Mutations in a minibinder designed against the lactonase AhlK

Target, bacterial N-acyl homoserine lactonase AhlK: IRYVVLSHLHSDHTGAIGRFPHATHVVQRQEYEYAFAPDWFTSGAYCRRDFDRPQLNWLFLNGLSDDHYDLYGDGTLQCIFTPGHSPGHQSFLIRLPGGTNFTLAIDAAYTLAHYHEKALPGLMTSATDVAQSVRKLRQLTERYHAVFIPGRD

Starting binder, 74 residues: REVVIEINRFRSPDPAIVAAPRDRIARAYGRLAELAAAAGSRLRVEIDSTVVRDPRTGLFTATFSLILDLEPPN

The site combined a target strand (Tyr3 to Val5), a hydrophobic surface (Leu77, Phe92, Leu96, Phe102, Leu104, Val147, Ile149) and polar loops around Asp12, His13, Arg19 and Asp74. The binder's first strand paired with the target strand, while its helix lay across the hydrophobic surface. All structures and effects on binding reported here came from computation, not experiment. Mutated positions are always the binder's, and each mutant was compared with the working design, initially the starting sequence.

The first mutant combined Tyr29 to Met, Leu32 to Lys and Leu35 to Phe, and was predicted to weaken binding. No reliable complex emerged. The original helix residues had covered the target's Phe102, Leu104, Val147 and Ile149, where burying a lysine would probably be costly, although the other mutations may have contributed.

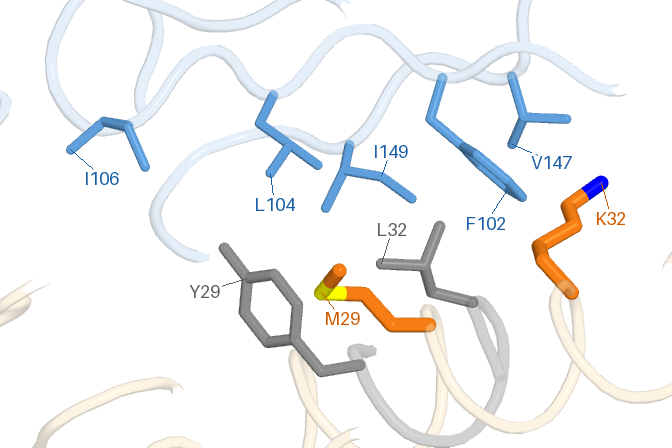
Leu32 to Lys and Tyr29 to Met, overlaid on the earlier pose near target Phe102, Leu104 and Ile149, with old side chains gray, new ones orange and target residues blue. These views use one predicted model apiece and draw its polar contacts as dashes; a bond that most other predictions lack is treated as absent in the text.

Arg1 to His, Val3 to Pro and Tyr29 to Glu gave a large predicted loss, and the binder could not be placed with confidence. Val3 had rested against the target's Tyr3 and Leu77. Proline lacks the backbone NH used in strand pairing, and glutamate would bring charge toward the target's Ile149, so either could have been responsible.

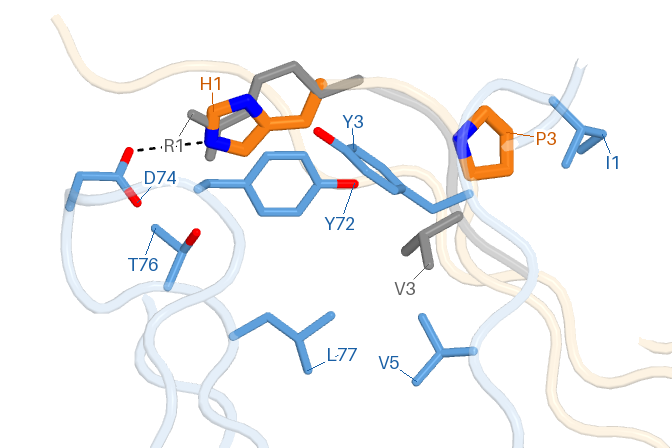
Arg1 to His and Val3 to Pro near target Tyr3, Tyr72, Asp74 and Leu77.

Arg1 to His, Glu2 to Arg and Asn8 to Gln left predicted affinity about the same. His1 exchanged a salt bridge with the target's Asp74 for a hydrogen bond and stayed against its Tyr72. The binder's Arg2 traded a backbone bond to the target's Arg2 for one to Tyr72, and Gln8 reached the backbone of target Gly151. These exchanges apparently balanced out.

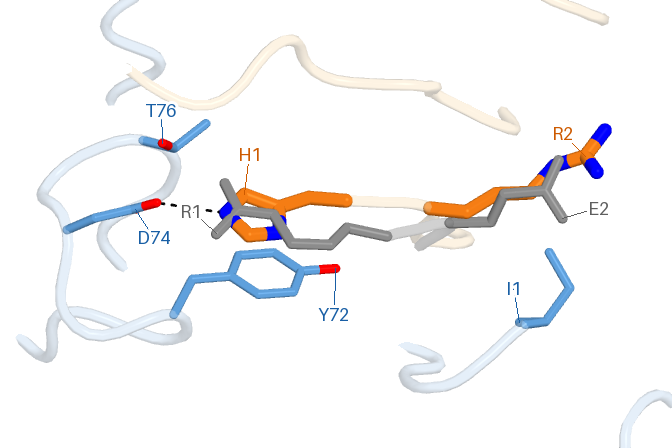
Arg1 to His and Glu2 to Arg beside target Ile1, Tyr72, Asp74 and Thr76.

With Val4 to Trp, Ile5 to Val and Tyr29 to Leu, predicted affinity decreased and the binding mode became uncertain. The binder's Val4 had paired with the target's Tyr3 and Val5 through its backbone, with its side chain against target Ile1, Val4 and Phe20. Tryptophan may have been too bulky there, though this was also another poor result in which Tyr29 had been replaced.

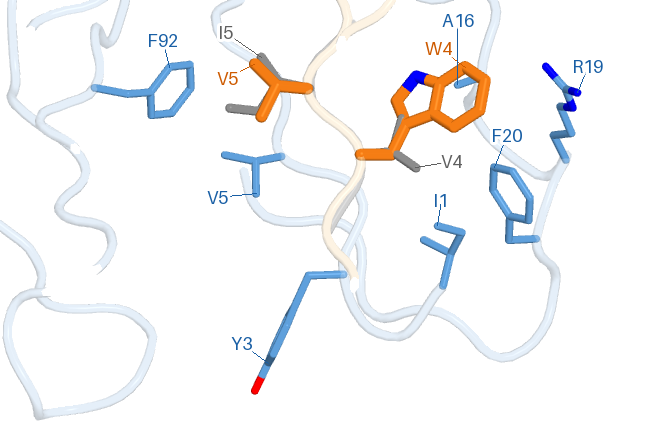
Val4 to Trp and Ile5 to Val near target Tyr3, Val5, Phe20 and Phe92.

Leu43 to Val with Thr63 to Asp was predicted to strengthen binding. Neither original residue had touched the target consistently. Val43, in the second strand, now met the target's Leu96, and Asp63, in the third, met its Gly15. Binder Glu6 also gained a backbone bond to target Val5, suggesting better seating of the sheet. Both mutations entered the working design.

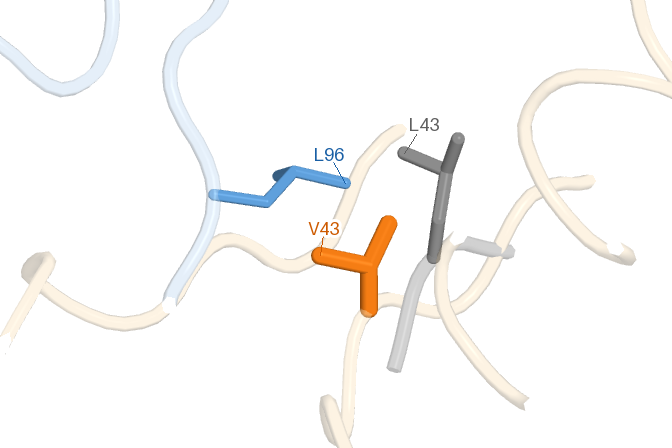
Leu43 to Val beside target Leu96.

Val3 to Arg, Arg31 to Ile and Leu35 to Arg were predicted to weaken binding greatly, leaving no dependable model of the complex. Arg31 had only grazed the target, but Val3 had contacted its Tyr3 and Leu77, and Leu35 its Phe102 and Val147. Placing charge in both hydrophobic patches was the likely cause.

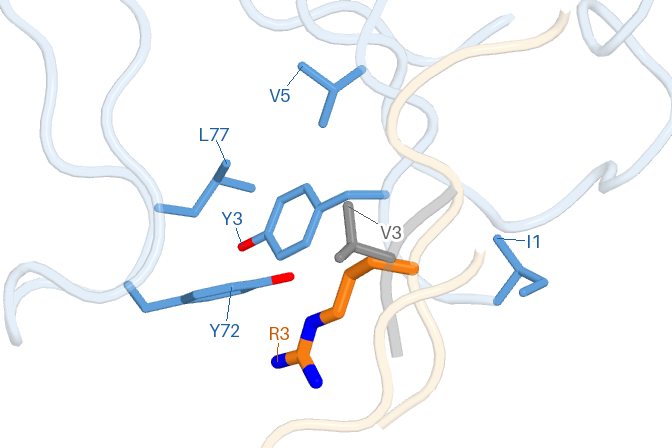
Val3 to Arg near target Tyr3, Tyr72 and Leu77.

Val3 to Phe, Leu32 to Trp and Arg56 to Tyr made little difference to predicted binding. Phe3 extended its reach to the target's Tyr72, and Trp32 spread from target Phe102 to Ile94, Leu104 and Ile149. Tyr56 replaced a like-charge approach to target Arg49 with a neutral contact. The larger rings were accommodated, but brought no net benefit, perhaps because other contacts were lost, including the Glu6 backbone bond.

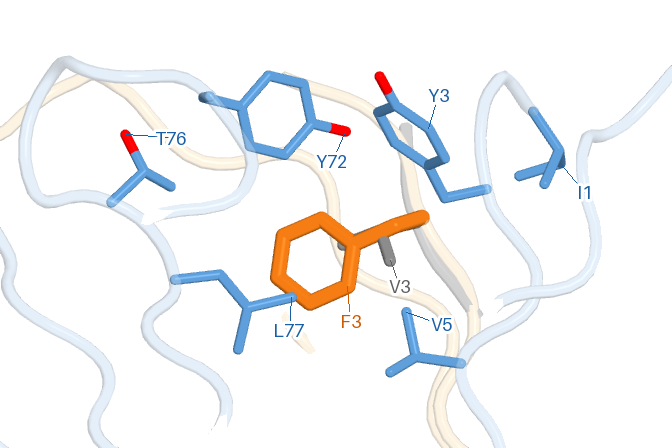
Val3 to Phe among target Tyr3, Tyr72 and Leu77.

A predicted loss followed Ala39 to Ile, Asp63 to His and Leu66 to Ile. Ile39 reached the target's Leu96 and Pro97, while His63 kept the contact with its Gly15, added Ala16 and hydrogen-bonded to Arg19. Position 66 remained marginal. The contacts, which mostly grew, did not explain the result.

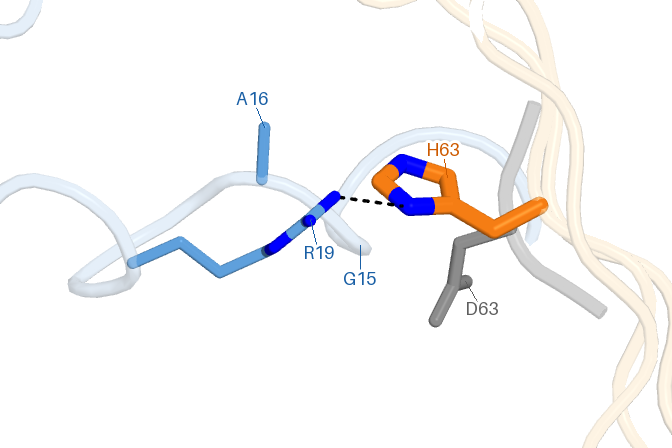
Asp63 to His beside target Gly15, Ala16 and Arg19.

Predicted affinity was essentially unchanged by Arg9 to His, Ser65 to Ala and Leu70 to Met. His9 kept the backbone bond to the target's Asp12 but lost the salt bridge to its Asp50, and Ala65 made no lasting contact. Met70 added target Ile94 to an existing contact with Thr76, possibly offsetting the loss.

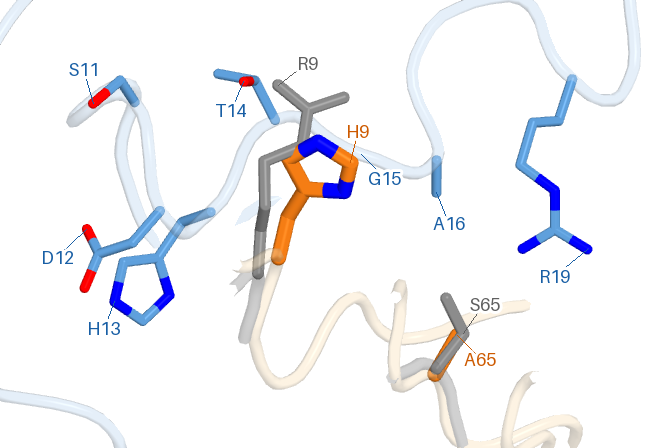
Arg9 to His and Ser65 to Ala near target Asp12, Gly15, Ala16 and Arg19.

Val3 to Tyr, Ile5 to Trp and Asp63 to Thr sharply decreased predicted affinity, and no trustworthy arrangement was found. Ile5 had sat against the target's Phe92. Because phenylalanine had been tolerated at position 3, crowding by Trp5 or burial of the tyrosine hydroxyl seemed plausible, although the reversion at position 63 may also have mattered.

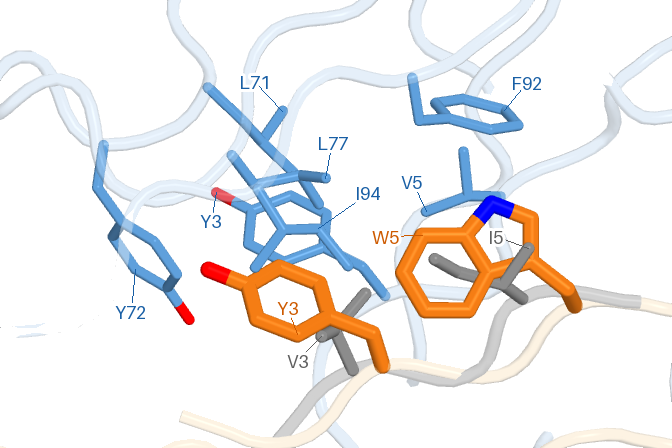
Ile5 to Trp and Val3 to Tyr near target Tyr3, Leu77 and Phe92.

Glu2 to Asp, Asp63 to Lys and Pro73 to Val were together neutral for predicted binding. Asp2 preserved the strand pairing. Val73, in the terminal loop, gained a backbone bond to the target's Thr76 and contacts with its Arg95 and Leu96. However, Lys63 brought positive charge near target Arg19, which lost its salt bridge to binder Asp48, so gains and losses may have cancelled.

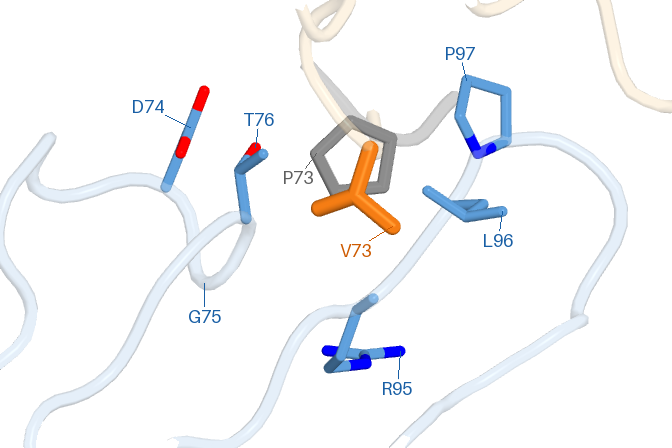
Pro73 to Val near target Thr76, Arg95 and Leu96.

Arg1 to His, Ile5 to Val and Asn8 to Gln produced a predicted gain and were carried forward. His1 again hydrogen-bonded to the target's Asp74 beside its Tyr72 and Thr76. The binder's Val5 kept target Phe92 and added target Val5, while Gln8 moved its hydrogen bond from target His13 to Asp12. The mutations at 1 and 8 had appeared in a neutral mutant, hinting that the smaller residue at 5 helped the strand settle, but the backgrounds differed.

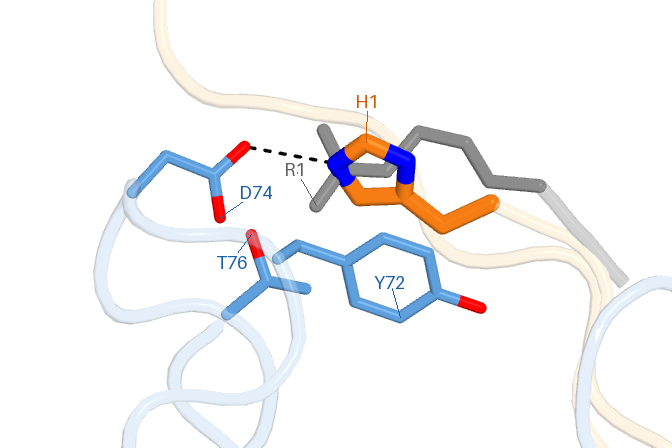
Arg1 to His beside target Tyr72, Asp74 and Thr76.

Arg24 to Glu, Val43 to Ile and Arg56 to Gln were predicted to weaken binding. Arg24, on the helix, had touched the target's Asp153, whereas Glu24 made no stable contact, plausibly because like charges repelled. Ile43 still met target Leu96, and Gln56 removed the unfavorable approach to Arg49, but binder Glu2 and Glu6 lost backbone bonds to the target strand.

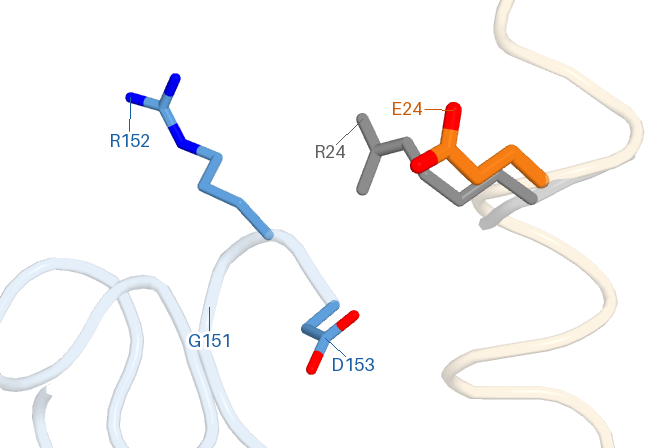
Arg24 to Glu near target Arg152 and Asp153.

Predicted affinity increased with Ile7 to Ser, Leu32 to Met and Ser65 to Asn. Ser7 kept the backbone bond to the target's His13 and added a hydrogen bond to the backbone of its Gly15. Asn65 exchanged a bond to target Arg19 for one to the Ala16 backbone. Small polar residues seemed to suit this loop's exposed peptide groups, while the flexible Met32 reached beyond target Phe102 to Leu104 and Ile149. Their individual contributions were unresolved, and all three joined the working design.

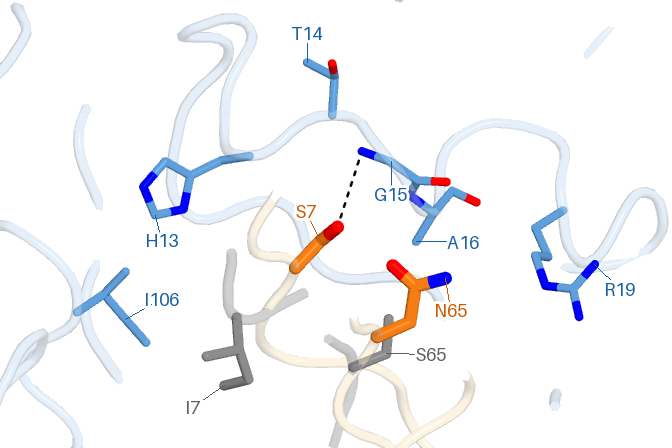
Ile7 to Ser and Ser65 to Asn near target His13, Gly15, Ala16 and Arg19.

Glu2 to Asp, Ala39 to Ser and Glu71 to Asn resulted in a predicted loss. Asp2 stayed against the target's Ile1, and Ser39 remained peripheral. Asn71 gave up the contact with target Pro97, and binder Pro73 left target Asp74, suggesting that the terminal loop had loosened.

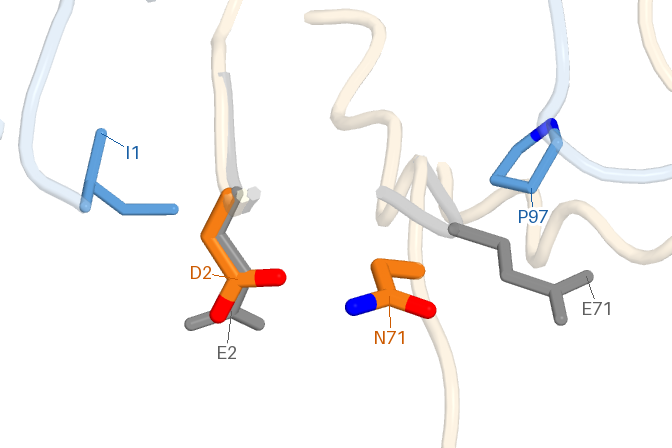
Glu2 to Asp and Glu71 to Asn with target Ile1 and Pro97.

Arg9 to Lys with Arg31 to Met lowered predicted affinity. Lys9 retained the bonds to the target's Ser11, Asp12 and Asp50 but lost that to Thr14, and Met31 no longer brushed target Val147. Binder Thr50 and Asp63 also lost contacts. Since histidine at 9 had been tolerated in an earlier background, the small change there was not a sufficient explanation.

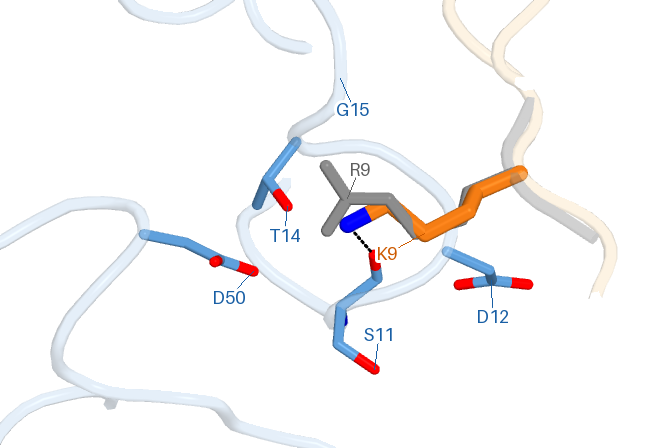
Arg9 to Lys among target Ser11, Asp12, Thr14 and Asp50.

Leu68 to Phe, Leu70 to Pro and Pro73 to Ala caused a large predicted loss. Phe68 gained contacts with the target's Leu77, Ile94 and Leu96, but Pro70 abandoned its Thr76, Ile94 and Leu96 for Tyr72. Ala73 and His1 both lost hold of target Asp74. Proline may have distorted the end of the third strand, and with it the neighboring anchor at position 1.

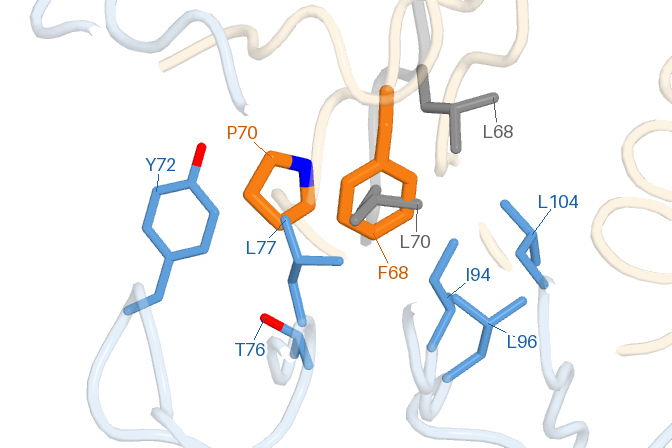
Leu70 to Pro and Leu68 to Phe near target Tyr72, Thr76, Ile94 and Leu96.

Glu2 to Thr, Ser7 to Arg and Glu71 to Leu were predicted to weaken binding substantially. Thr2 lost the contact with the target's Ile1, whereas Leu71 stayed against its Pro97. Arg7 kept the backbone bond to target His13 but reached toward Gly151 instead of Gly15. Binder Glu6 and Met32 lost contacts with target Ile106 and Leu104, respectively, suggesting that the long side chain had shifted its surroundings.

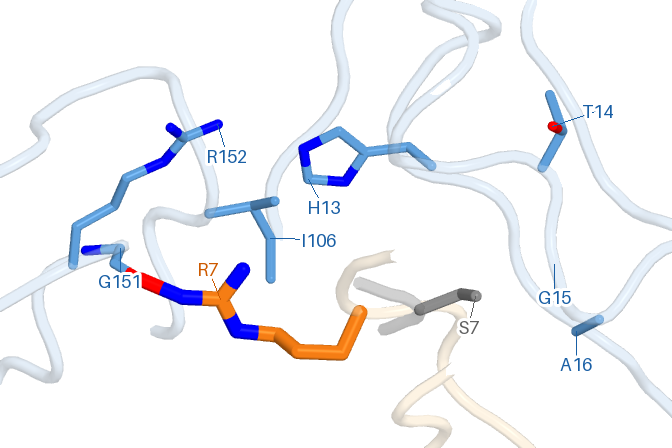
Ser7 to Arg near target His13, Gly15 and Gly151.

The best design overall combined Leu43 to Val, Thr63 to Asp, Arg1 to His, Ile5 to Val, Asn8 to Gln, Ile7 to Ser, Leu32 to Met and Ser65 to Asn. Its interface was modelled with confidence, and its predicted affinity was far higher than at the start.

Final binder: HEVVVESQRFRSPDPAIVAAPRDRIARAYGRMAELAAAAGSRVRVEIDSTVVRDPRTGLFTADFNLILDLEPPN

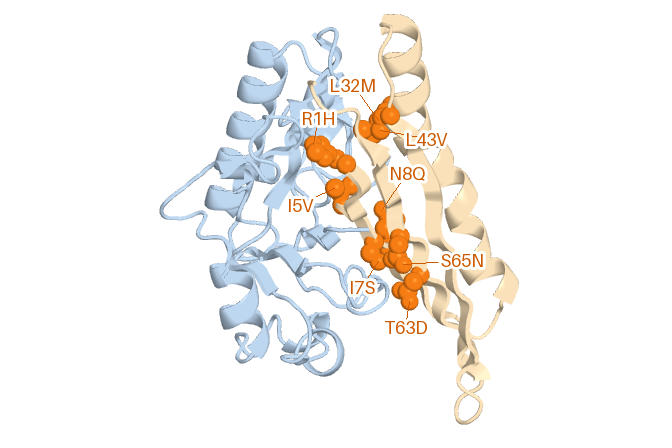
The final complex, with the target pale blue, the binder pale orange and side chains differing from the start as orange spheres.

Although no mutation was tested alone, the predictions favored a first strand paired with the target's, carrying compact hydrophobic residues at 3, 4 and 5, with phenylalanine tolerated at 3. Around that core they favored hydrogen-bonding side chains: His1 toward target Asp74, Glu6 and a small Ser7 at the His13 loop, Arg9 toward Asp12 and Asp50, and Asn65 toward Ala16. Binder Asp48 complemented target Arg19, with Asp63 nearby. The target's hydrophobic surface was best matched by Tyr29, Met32 and Leu35 on the helix and by Val43 and Leu70 on the sheet. The predictions argued against charge at 3, 29, 32 or 35, tryptophan at 4 or 5, proline at 3 or 70, arginine at 7 and an acid at 24. Extra contacts from larger side chains did not by themselves ensure a predicted gain.